Substitutions in an antibody Fv modelled against a DUF3846 domain-containing protein

The target, a DUF3846 domain-containing protein from Actinomycetes: MKVIKLSTDGTVEQLTIDDEHKLTGLQQLVGGDVQSIALTEKVDLVMHEEAKFIRGHKANPVAGRLLRHFDIPLLPGDYIAGDTVLVGVDGPDWISVPDSTAGTIEFLGFQITQKDDA

The starting Fv, with its heavy (HC) and light (LC) chains each numbered sequentially: VH: EVQLVESGAEVKKPGASVKVSCKASGYTITDYYMHWVRQAPGQRLEWMGWIVDEKGKTKYSQKFQDRVTITRDTSASTAYMELSSLRSEDTAIYYCARLEYFYDGSGGSGFKVSLGYWGQGTLVTVSS VL: QSALTQPASVSGSPGQSITISCTGTSSAIRLITYVSWFQQHPGKAPKLMLYDVSKRASGVSSRFSGSKSGNTASLTISGLQAEDEADYYCSSGRIGGPVVFGGGTKLTVL

The predicted pose of the binder on its target:
Amino acid sequence: MKVIKLSTDGTVEQLTIDDEHKLTGLQQLVGGDVQSIALTEKVDLVMHEEAKFIRGHKANPVAGRLLRHFDIPLLPGDYIAGDTVLVGVDGPDWISVPDSTAGTIEFLGFQITQKDDA
Amino acid sequence: EVQLVESGAEVKKPGASVKVSCKASGYTITDYYMHWVRQAPGQRLEWMGWIVDEKGKTKYSQKFQDRVTITRDTSASTAYMELSSLRSEDTAIYYCARLEYFYDGSGGSGFKVSLGYWGQGTLVTVSS
Amino acid sequence: QSALTQPASVSGSPGQSITISCTGTSSAIRLITYVSWFQQHPGKAPKLMLYDVSKRASGVSSRFSGSKSGNTASLTISGLQAEDEADYYCSSGRIGGPVVFGGGTKLTVL
Repeated sequence: MKVIKLSTDGTVEQLTIDDEHKLTGLQQLVGGDVQSIALTEKVDLVMHEEAKFIRGHKANPVAGRLLRHFDIPLLPGDYIAGDTVLVGVDGPDWISVPDSTAGTIEFLGFQITQKDDA
Repeated sequence: EVQLVESGAEVKKPGASVKVSCKASGYTITDYYMHWVRQAPGQRLEWMGWIVDEKGKTKYSQKFQDRVTITRDTSASTAYMELSSLRSEDTAIYYCARLEYFYDGSGGSGFKVSLGYWGQGTLVTVSS
Repeated sequence: QSALTQPASVSGSPGQSITISCTGTSSAIRLITYVSWFQQHPGKAPKLMLYDVSKRASGVSSRFSGSKSGNTASLTISGLQAEDEADYYCSSGRIGGPVVFGGGTKLTVL
């Protein structure tokens, strides 16, 4: 399952997680239990559910820019913290992130690094 | 105090439309998602859609997207749900519900959400 | 047909504990990650009891608890009381997304 990791240092990586252990794979990438926001009808933004309470946490500027691009409102003063992952959605299921997502990220001026499938 | 007060019961004929109102008080209506959920007699709850922000961005259930329109009058602090081409199976109670954000005081914080505030429901009856 | 399945009914006697299950379809593990529970008495709007699987909404008795394991979330009511007789719905939703409801469970207190 293809996903895109957005790190707090501004790096953007396309990588693969195990289709048989989707939740565990997402948890490993964000560093704990997960929560999500619907970024589009087909894409979830997945993040650590307690990211703002981790010592030394940082805001995620790439995720914040994507929320602004897709006009996703948060409560006043709220923000995205920690490393996050973009994943595709099909009804109740997580699937590979759509290829158009990478295009949107590049349009916004971010460079996507490919990770080895191993 | 957050309150959601819906319009009164309606009786409609097949093929007509109905527009249910939900007056919100105790908060700024544009800051929160307002959802619409219906319940036919003896049936489960069904999500219909939501409206949010100053632009009135909406999302609809695939089941209802051809017949439902959710709108808002910000100056009246009121949301609306209109369902067209009514059928007998549209006989239901229609609820508005506001998305609530929950702060976890254990040092956990995030986007933990649920439907924390509900209107009293509006019965719409569709009969010949 | 819902992606979240609940038993149609459960029953218990006063003072007993009962459990209501909410099981995702085989592909629905995502939904179980974000479960809420609602209580609905006849003629009333649903009332939020639990959110985020196990967190109690304000004013909800500690007799109500929640858990998840695998593809199933559970609501447990301990010390069952007559006023607990109601319909119970699980749901899954997130910011910007749809809300999915289970089929509902009628709890009868005998």

All structures and binding changes described here come from computer prediction, not from laboratory measurement.

Step 1. With the starting design as the reference, what happens with alanine in place of LC Ser27 and glycine in place of LC Tyr34, both in CDR-L1? Result: The pair is predicted to be very harmful. In the reference, LC Ser27 rests against target Asp93, while LC Tyr34 lies against target Gln35 and hydrogen-bonds to target Ser36. The substitutions remove a hydroxyl and a whole aromatic side chain, and glycine may also loosen the loop. No reliable binding arrangement emerges, so the damage cannot be traced to either position. The reference stays.

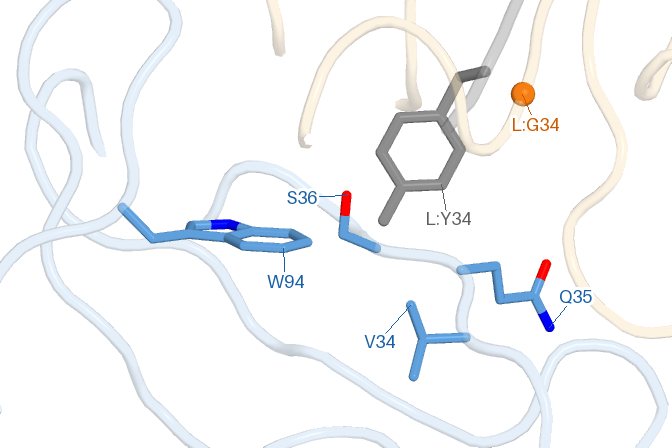
Glycine in place of LC Tyr34 near target Val34, Gln35, Ser36 and Trp94, with the old side chain gray, the new residue orange and the target's residues blue. Each close-up shows one of several predicted models, with close polar atoms joined by dashes; the description keeps to bonds found in a majority of the models.

Step 2. How does the design fare with leucine in place of HC Phe111 in CDR-H3 and aspartate in place of LC Ser27? Result: This combination is predicted to be harmless, with no clear gain. The HC Phe111 ring nestles among target Gln35, Ile37, Met47, Leu74, Asp78 and Ile80. Leucine keeps the backbone hydrogen bond to target Gln35 but packs only against Met47, and the new LC aspartate only grazes target Asp93. Elsewhere, LC Ala3 leaves target Pro92, while HC Lys112 gains a salt bridge to target Glu50 that may offset the lost packing. Neither substitution is kept.

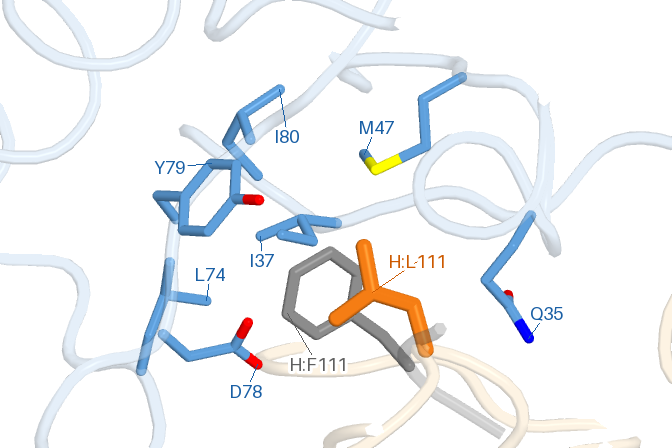
Leucine in place of HC Phe111, with target Gln35, Ile37, Met47, Leu74, Asp78, Tyr79 and Ile80.

Step 3. What about glutamate in place of HC Tyr101 in CDR-H3, together with valine in place of LC Arg30 in CDR-L1? Result: The prediction is that they are very harmful. HC Tyr101 normally covers target Leu75, a nonpolar neighbour ill suited to a carboxylate. LC Arg30 forms a salt bridge with target Asp44, hydrogen-bonds to the target's Gly91 backbone and lies along its Val89, Pro92 and Trp94. Valine has neither the charge nor the reach for this. The variant cannot be placed on the target with confidence, and either change could be responsible. The reference is unchanged.

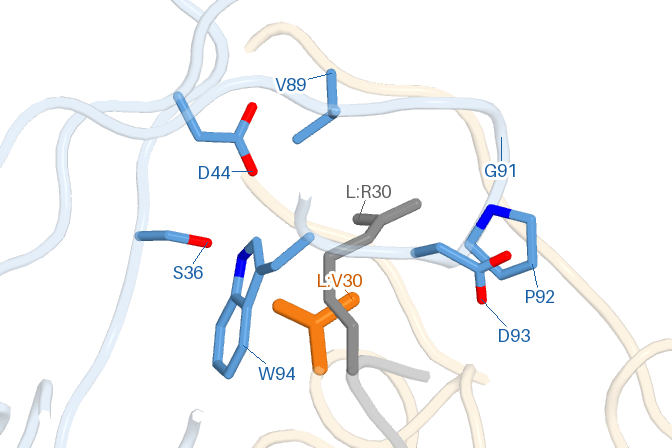
Valine in place of LC Arg30, with target Ser36, Asp44, Val89, Gly91, Pro92, Asp93 and Trp94.

Step 4. What follows from asparagine in place of HC Lys59 in CDR-H2 and leucine in place of LC Ile95 in CDR-L3? Result: Together they are predicted to be helpful. At HC position 59, old and new residues alike only brush target Glu41. LC Leu95 does what isoleucine did, packing against target Ile37 and making a backbone-to-backbone hydrogen bond with target Ala38. HC Asp53 and HC Lys112 even lose their packing against target Pro73 and Glu49, respectively, so the contacts do not explain the gain. Both substitutions enter the reference.

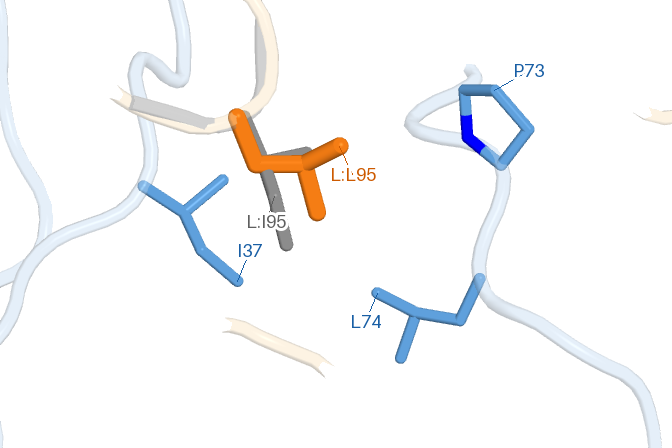
Leucine in place of LC Ile95, with target Ile37, Pro73 and Leu74.

Step 5. What does leucine in place of LC Thr33, in CDR-L1, do? Result: It is predicted to be helpful. Threonine has no lasting contact with the target, whereas leucine reaches target Leu23, in a helix, and target Trp94, in a strand. The longer, nonpolar side chain probably works by covering a hydrophobic patch that threonine leaves unused. Since nothing else is substituted, the gain belongs to LC Leu33, which is carried forward.

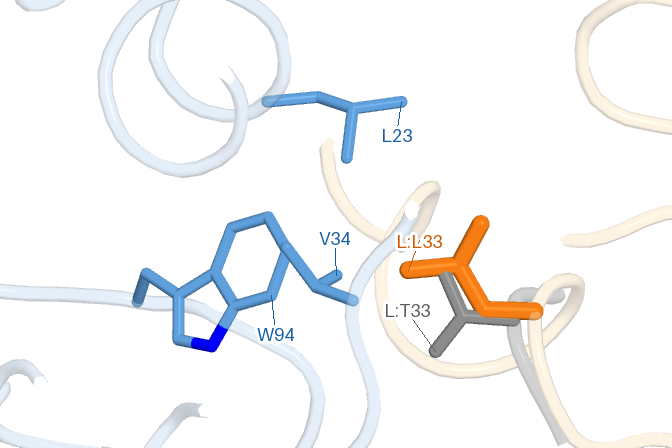
Leucine in place of LC Thr33, with target Leu23, Val34 and Trp94.

Step 6. In the same loop, what is the effect of glutamine in place of LC Leu31? Result: A harmful effect is predicted. Glutamine still lies against target Pro92, as leucine does, but LC Ala3 and LC Arg30 lose their hold on that proline, and LC Ser27 loses a hydrogen bond to target Asp93. New contacts from HC Ser106 to target Phe53 and from HC Gly108 to target Lys52 do not make up for this. Nonpolar leucine may help seat CDR-L1 around the proline, and the reference retains it.

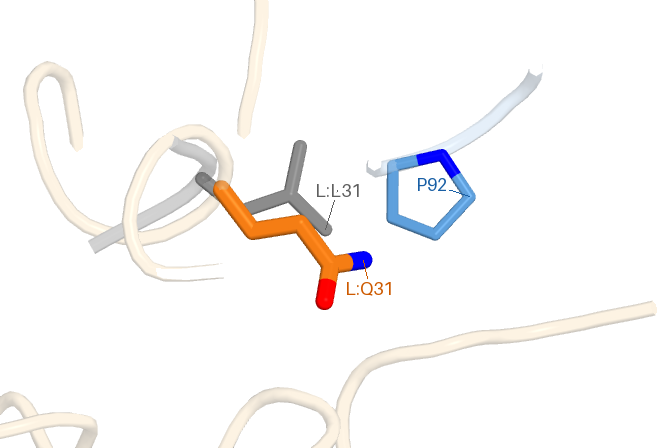
Glutamine in place of LC Leu31, with target Pro92.

Step 7. How does alanine in place of LC Gly97, in CDR-L3, turn out? Result: The added methyl group is predicted to be very harmful. Both residues make only marginal contact with target Ala38, but LC Arg94 stops packing against target Asp44, and LC Arg30 against target Val89. These changes seem small for so large a drop. Glycine may allow a backbone shape or a tight fit that alanine cannot manage. LC Gly97 remains.

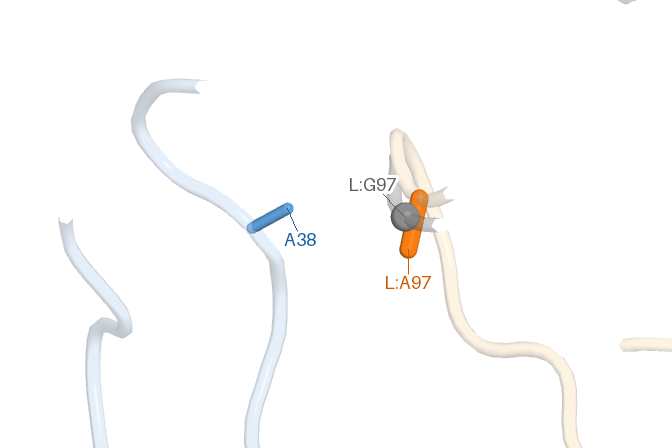
Alanine in place of LC Gly97, with target Ala38.

Step 8. What comes of threonine in place of HC Gly110 in CDR-H3, combined with tryptophan in place of LC Arg30? Result: The two are predicted to be harmful. HC Gly110 skims target Gln35 and Glu49, and threonine makes no steady contact. LC Trp30 preserves arginine's packing against target Pro92 and Trp94 and its hydrogen bond to the Pro92 backbone, but gives up target Val89 and the hydrogen bond to target Gly91. HC Ser106 gains packing with target Phe53, and LC Tyr34 a hydrogen bond to target Ser36. A rigid ring may be a poor stand-in for flexible arginine, though the threonine could equally be at fault. Both are dropped.

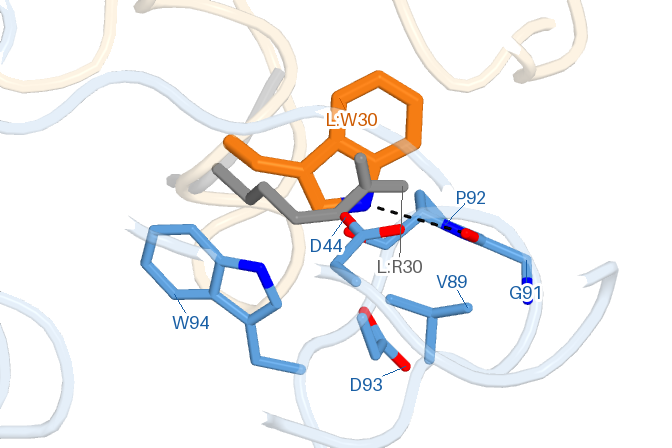
Tryptophan in place of LC Arg30, with target Asp44, Val89, Gly91, Pro92, Asp93 and Trp94.

Step 9. What happens with phenylalanine in place of HC Gly105, in CDR-H3? Result: This is predicted to be harmless, leaving the design about level. Target Phe53 is close by, but the new ring makes only glancing contact with it, just as glycine does. Elsewhere, LC Arg30 loses its packing against target Val89. The position appears to have room for bulk without offering a surface to bury it against. The reference keeps glycine.

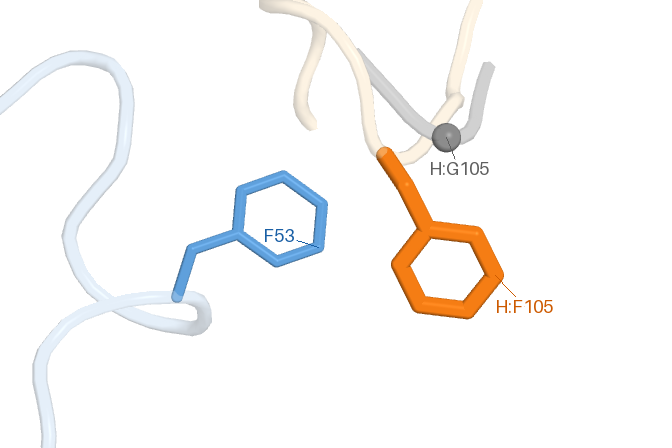
Phenylalanine in place of HC Gly105, with target Phe53.

Step 10. What of threonine in place of HC Tyr101, along with phenylalanine in place of LC Ser27? Result: Predictions make this pairing very harmful. Threonine still packs against target Leu75, though it has less surface to offer. LC Phe27 cannot make serine's hydrogen bond to target Asp93 and only grazes that residue and Pro92. Added packing by HC Asp53, HC Asp104 and LC Arg94, against target Pro73, Phe53 and Ile37 respectively, does not rescue the design. Losing the tyrosine ring, the serine hydroxyl or both may be the cause. The reference stands.

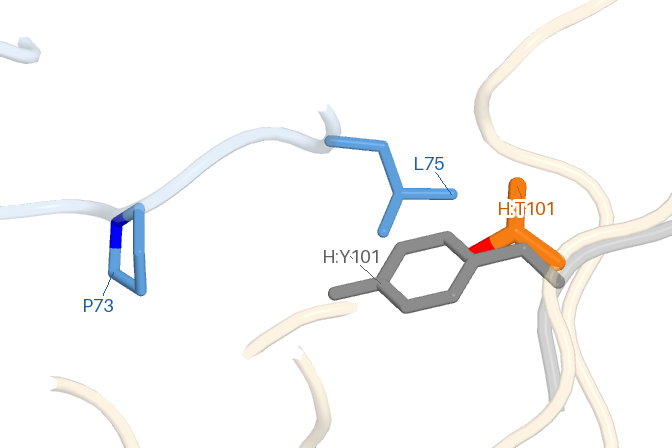
Threonine in place of HC Tyr101, with target Pro73 and Leu75.

Step 11. How does leucine in place of HC Phe111 fare on its own? Result: In the current reference it is predicted to be harmful. Leucine still packs against target Ile37, Met47 and Ile80, but loses target Leu74 and Asp78 and the backbone hydrogen bond to target Gln35. HC Asp53 also comes close to the like-charged target Asp71, while HC Tyr101 gains a hydrogen bond to target Pro73 and LC Leu95 reaches target Ile72. The broad ring probably fills this pocket better. In step 2, the accompanying substitution or the different reference may have hidden that cost. HC Phe111 stays.

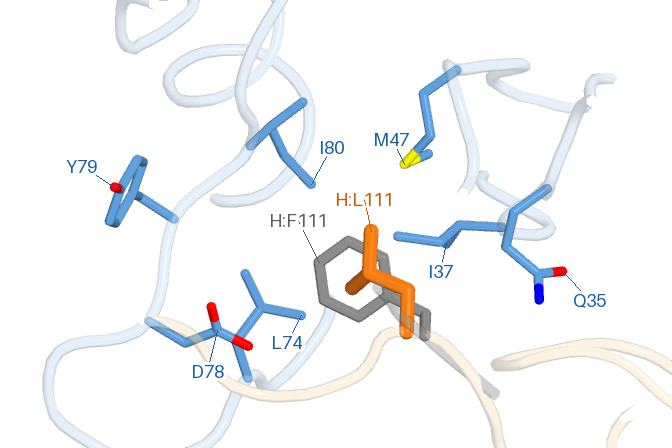
Leucine in place of HC Phe111, with target Gln35, Ile37, Met47, Leu74, Asp78, Tyr79 and Ile80.

Step 12. And isoleucine in place of HC Phe111, with valine in place of LC Leu33? Result: These are predicted to be harmful. HC Ile111 packs against target Gln35, Ile37 and Met47, but misses Leu74, Asp78 and Ile80 and lacks the hydrogen bond to Gln35. LC Val33 touches target Val34 instead of Leu23 and Trp94. Nearby, LC Tyr34 leaves target Gln35, and LC Arg94 picks up target Ser36 and Ile37. Both smaller side chains seem to fall short of their hydrophobic partners, in keeping with steps 5 and 11, though their shares cannot be separated. Neither is adopted.

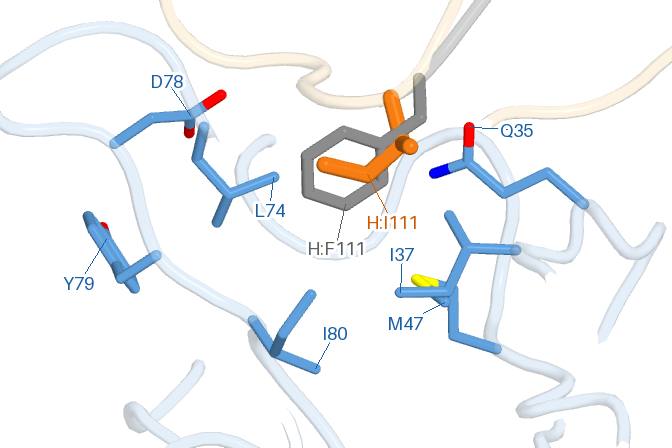
Isoleucine in place of HC Phe111, with target Gln35, Ile37, Met47, Leu74, Asp78, Tyr79 and Ile80.

Step 13. What is the effect of lysine in place of LC Leu31? Result: Lysine is predicted to be very harmful. It abandons target Pro92 and lies against target Leu23. LC Ser2 now meets the proline, but LC Ala3 loses it, LC Ser27 loses its hydrogen bond to target Asp93, and LC Arg30 leaves target Val89. As with glutamine, the disturbance spreads beyond the substituted residue, suggesting that a polar or charged side chain here unsettles CDR-L1. The reference keeps leucine.

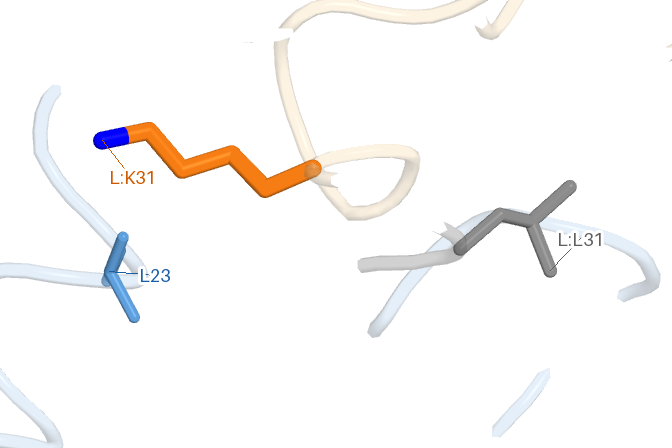
Lysine in place of LC Leu31, with target Leu23 and the old binder laid onto the new pose.

Step 14. What results from threonine in place of LC Tyr34 and asparagine in place of LC Gly96, in CDR-L3? Result: A helpful change is predicted. LC Thr34 gives up tyrosine's packing against target Gln35 and has no stable contact, and LC Arg30 loses its hydrogen bond to target Pro92. However, where glycine hardly meets target Ala38, LC Asn96 hydrogen-bonds to its backbone and packs against both it and target Ile72. An amide suits the exposed backbone of a strand, so asparagine is a plausible source of the gain, but it is not tested alone. Both substitutions join the reference.

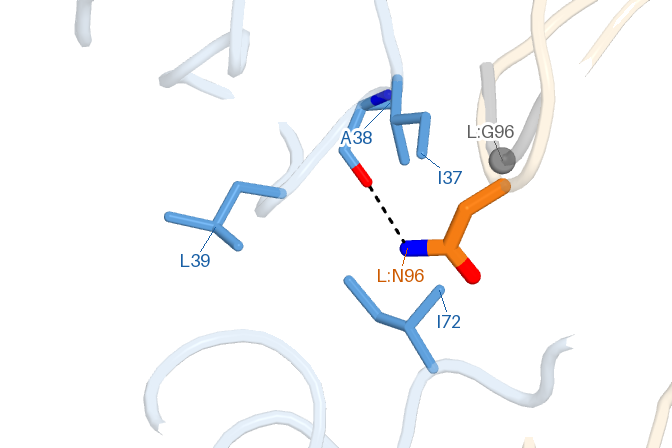
Asparagine in place of LC Gly96, with target Ile37, Ala38, Leu39 and Ile72.

Step 15. How does the design respond to arginine in place of HC Lys57 in CDR-H2 and tryptophan in place of HC Ser109 in CDR-H3? Result: The pair is predicted to be harmful. HC Lys57 hydrogen-bonds to the backbone of target Phe70 and Asp71, whereas arginine only skirts the stretch from Phe70 to Pro73. HC Ser109 hydrogen-bonds to target Asp78, whereas tryptophan sits loosely near target Lys52, Phe53 and Asp78. Each trades defined hydrogen bonding for faint contact, which probably accounts for the loss. Neither is kept.

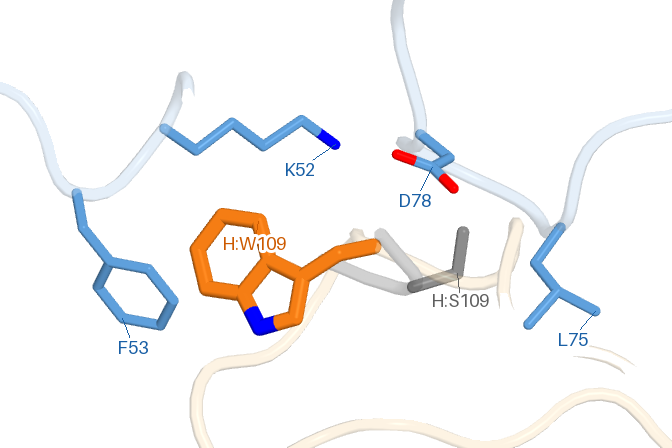
Tryptophan in place of HC Ser109, with target Lys52, Phe53, Leu75 and Asp78.

The best design overall is the reference from step 14, carrying HC Asn59 and LC Leu33, Thr34, Leu95 and Asn96. Its interface is modelled with confidence, and it is predicted to be a large improvement on the start.

Its sequence: VH: EVQLVESGAEVKKPGASVKVSCKASGYTITDYYMHWVRQAPGQRLEWMGWIVDEKGKTNYSQKFQDRVTITRDTSASTAYMELSSLRSEDTAIYYCARLEYFYDGSGGSGFKVSLGYWGQGTLVTVSS VL: QSALTQPASVSGSPGQSITISCTGTSSAIRLILTVSWFQQHPGKAPKLMLYDVSKRASGVSSRFSGSKSGNTASLTISGLQAEDEADYYCSSGRLNGPVVFGGGTKLTVL

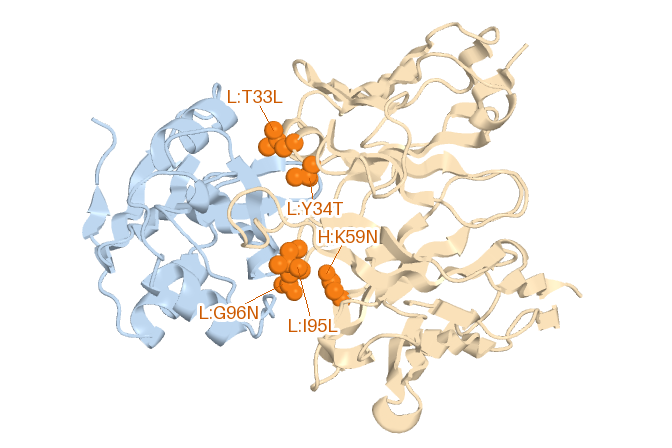
The whole final complex, with the target pale blue, the binder pale orange and the side chains that differ from the start as orange spheres.

What does this target want from a binder? The predictions favor well-fitted nonpolar side chains on its hydrophobic patches: phenylalanine at HC 111 among target Ile37, Met47, Leu74 and Ile80, leucine at LC 33 against target Leu23 and Trp94, and leucine at LC 31 beside target Pro92. They also favor glycine at LC 97. Each of these preferences has support from a single substitution.

Evidence from paired substitutions is less certain. It favors leucine at LC 95 and asparagine at LC 96 along target Ile37 and Ala38, tyrosine at HC 101 over target Leu75, and arginine at LC 30 reaching target Asp44 and the loop around Pro92. It also supports keeping the hydrogen bonds from HC Lys57 to the target's Phe70 and Asp71 backbone, from HC Ser109 to target Asp78 and, more tentatively, from LC Ser27 to target Asp93. The modelled salt bridges of HC Lys55, HC Lys112 and LC Arg94, with target Asp71, Glu49 and Asp44 respectively, complete the polar interface but are not probed directly.

The predictions argue against shrinking HC Phe111 or LC Leu33, putting polar or charged residues at LC 31, and adding a side chain at LC 97. Nor do they reward bulk for its own sake: large rings that only graze the target bring no predicted gain.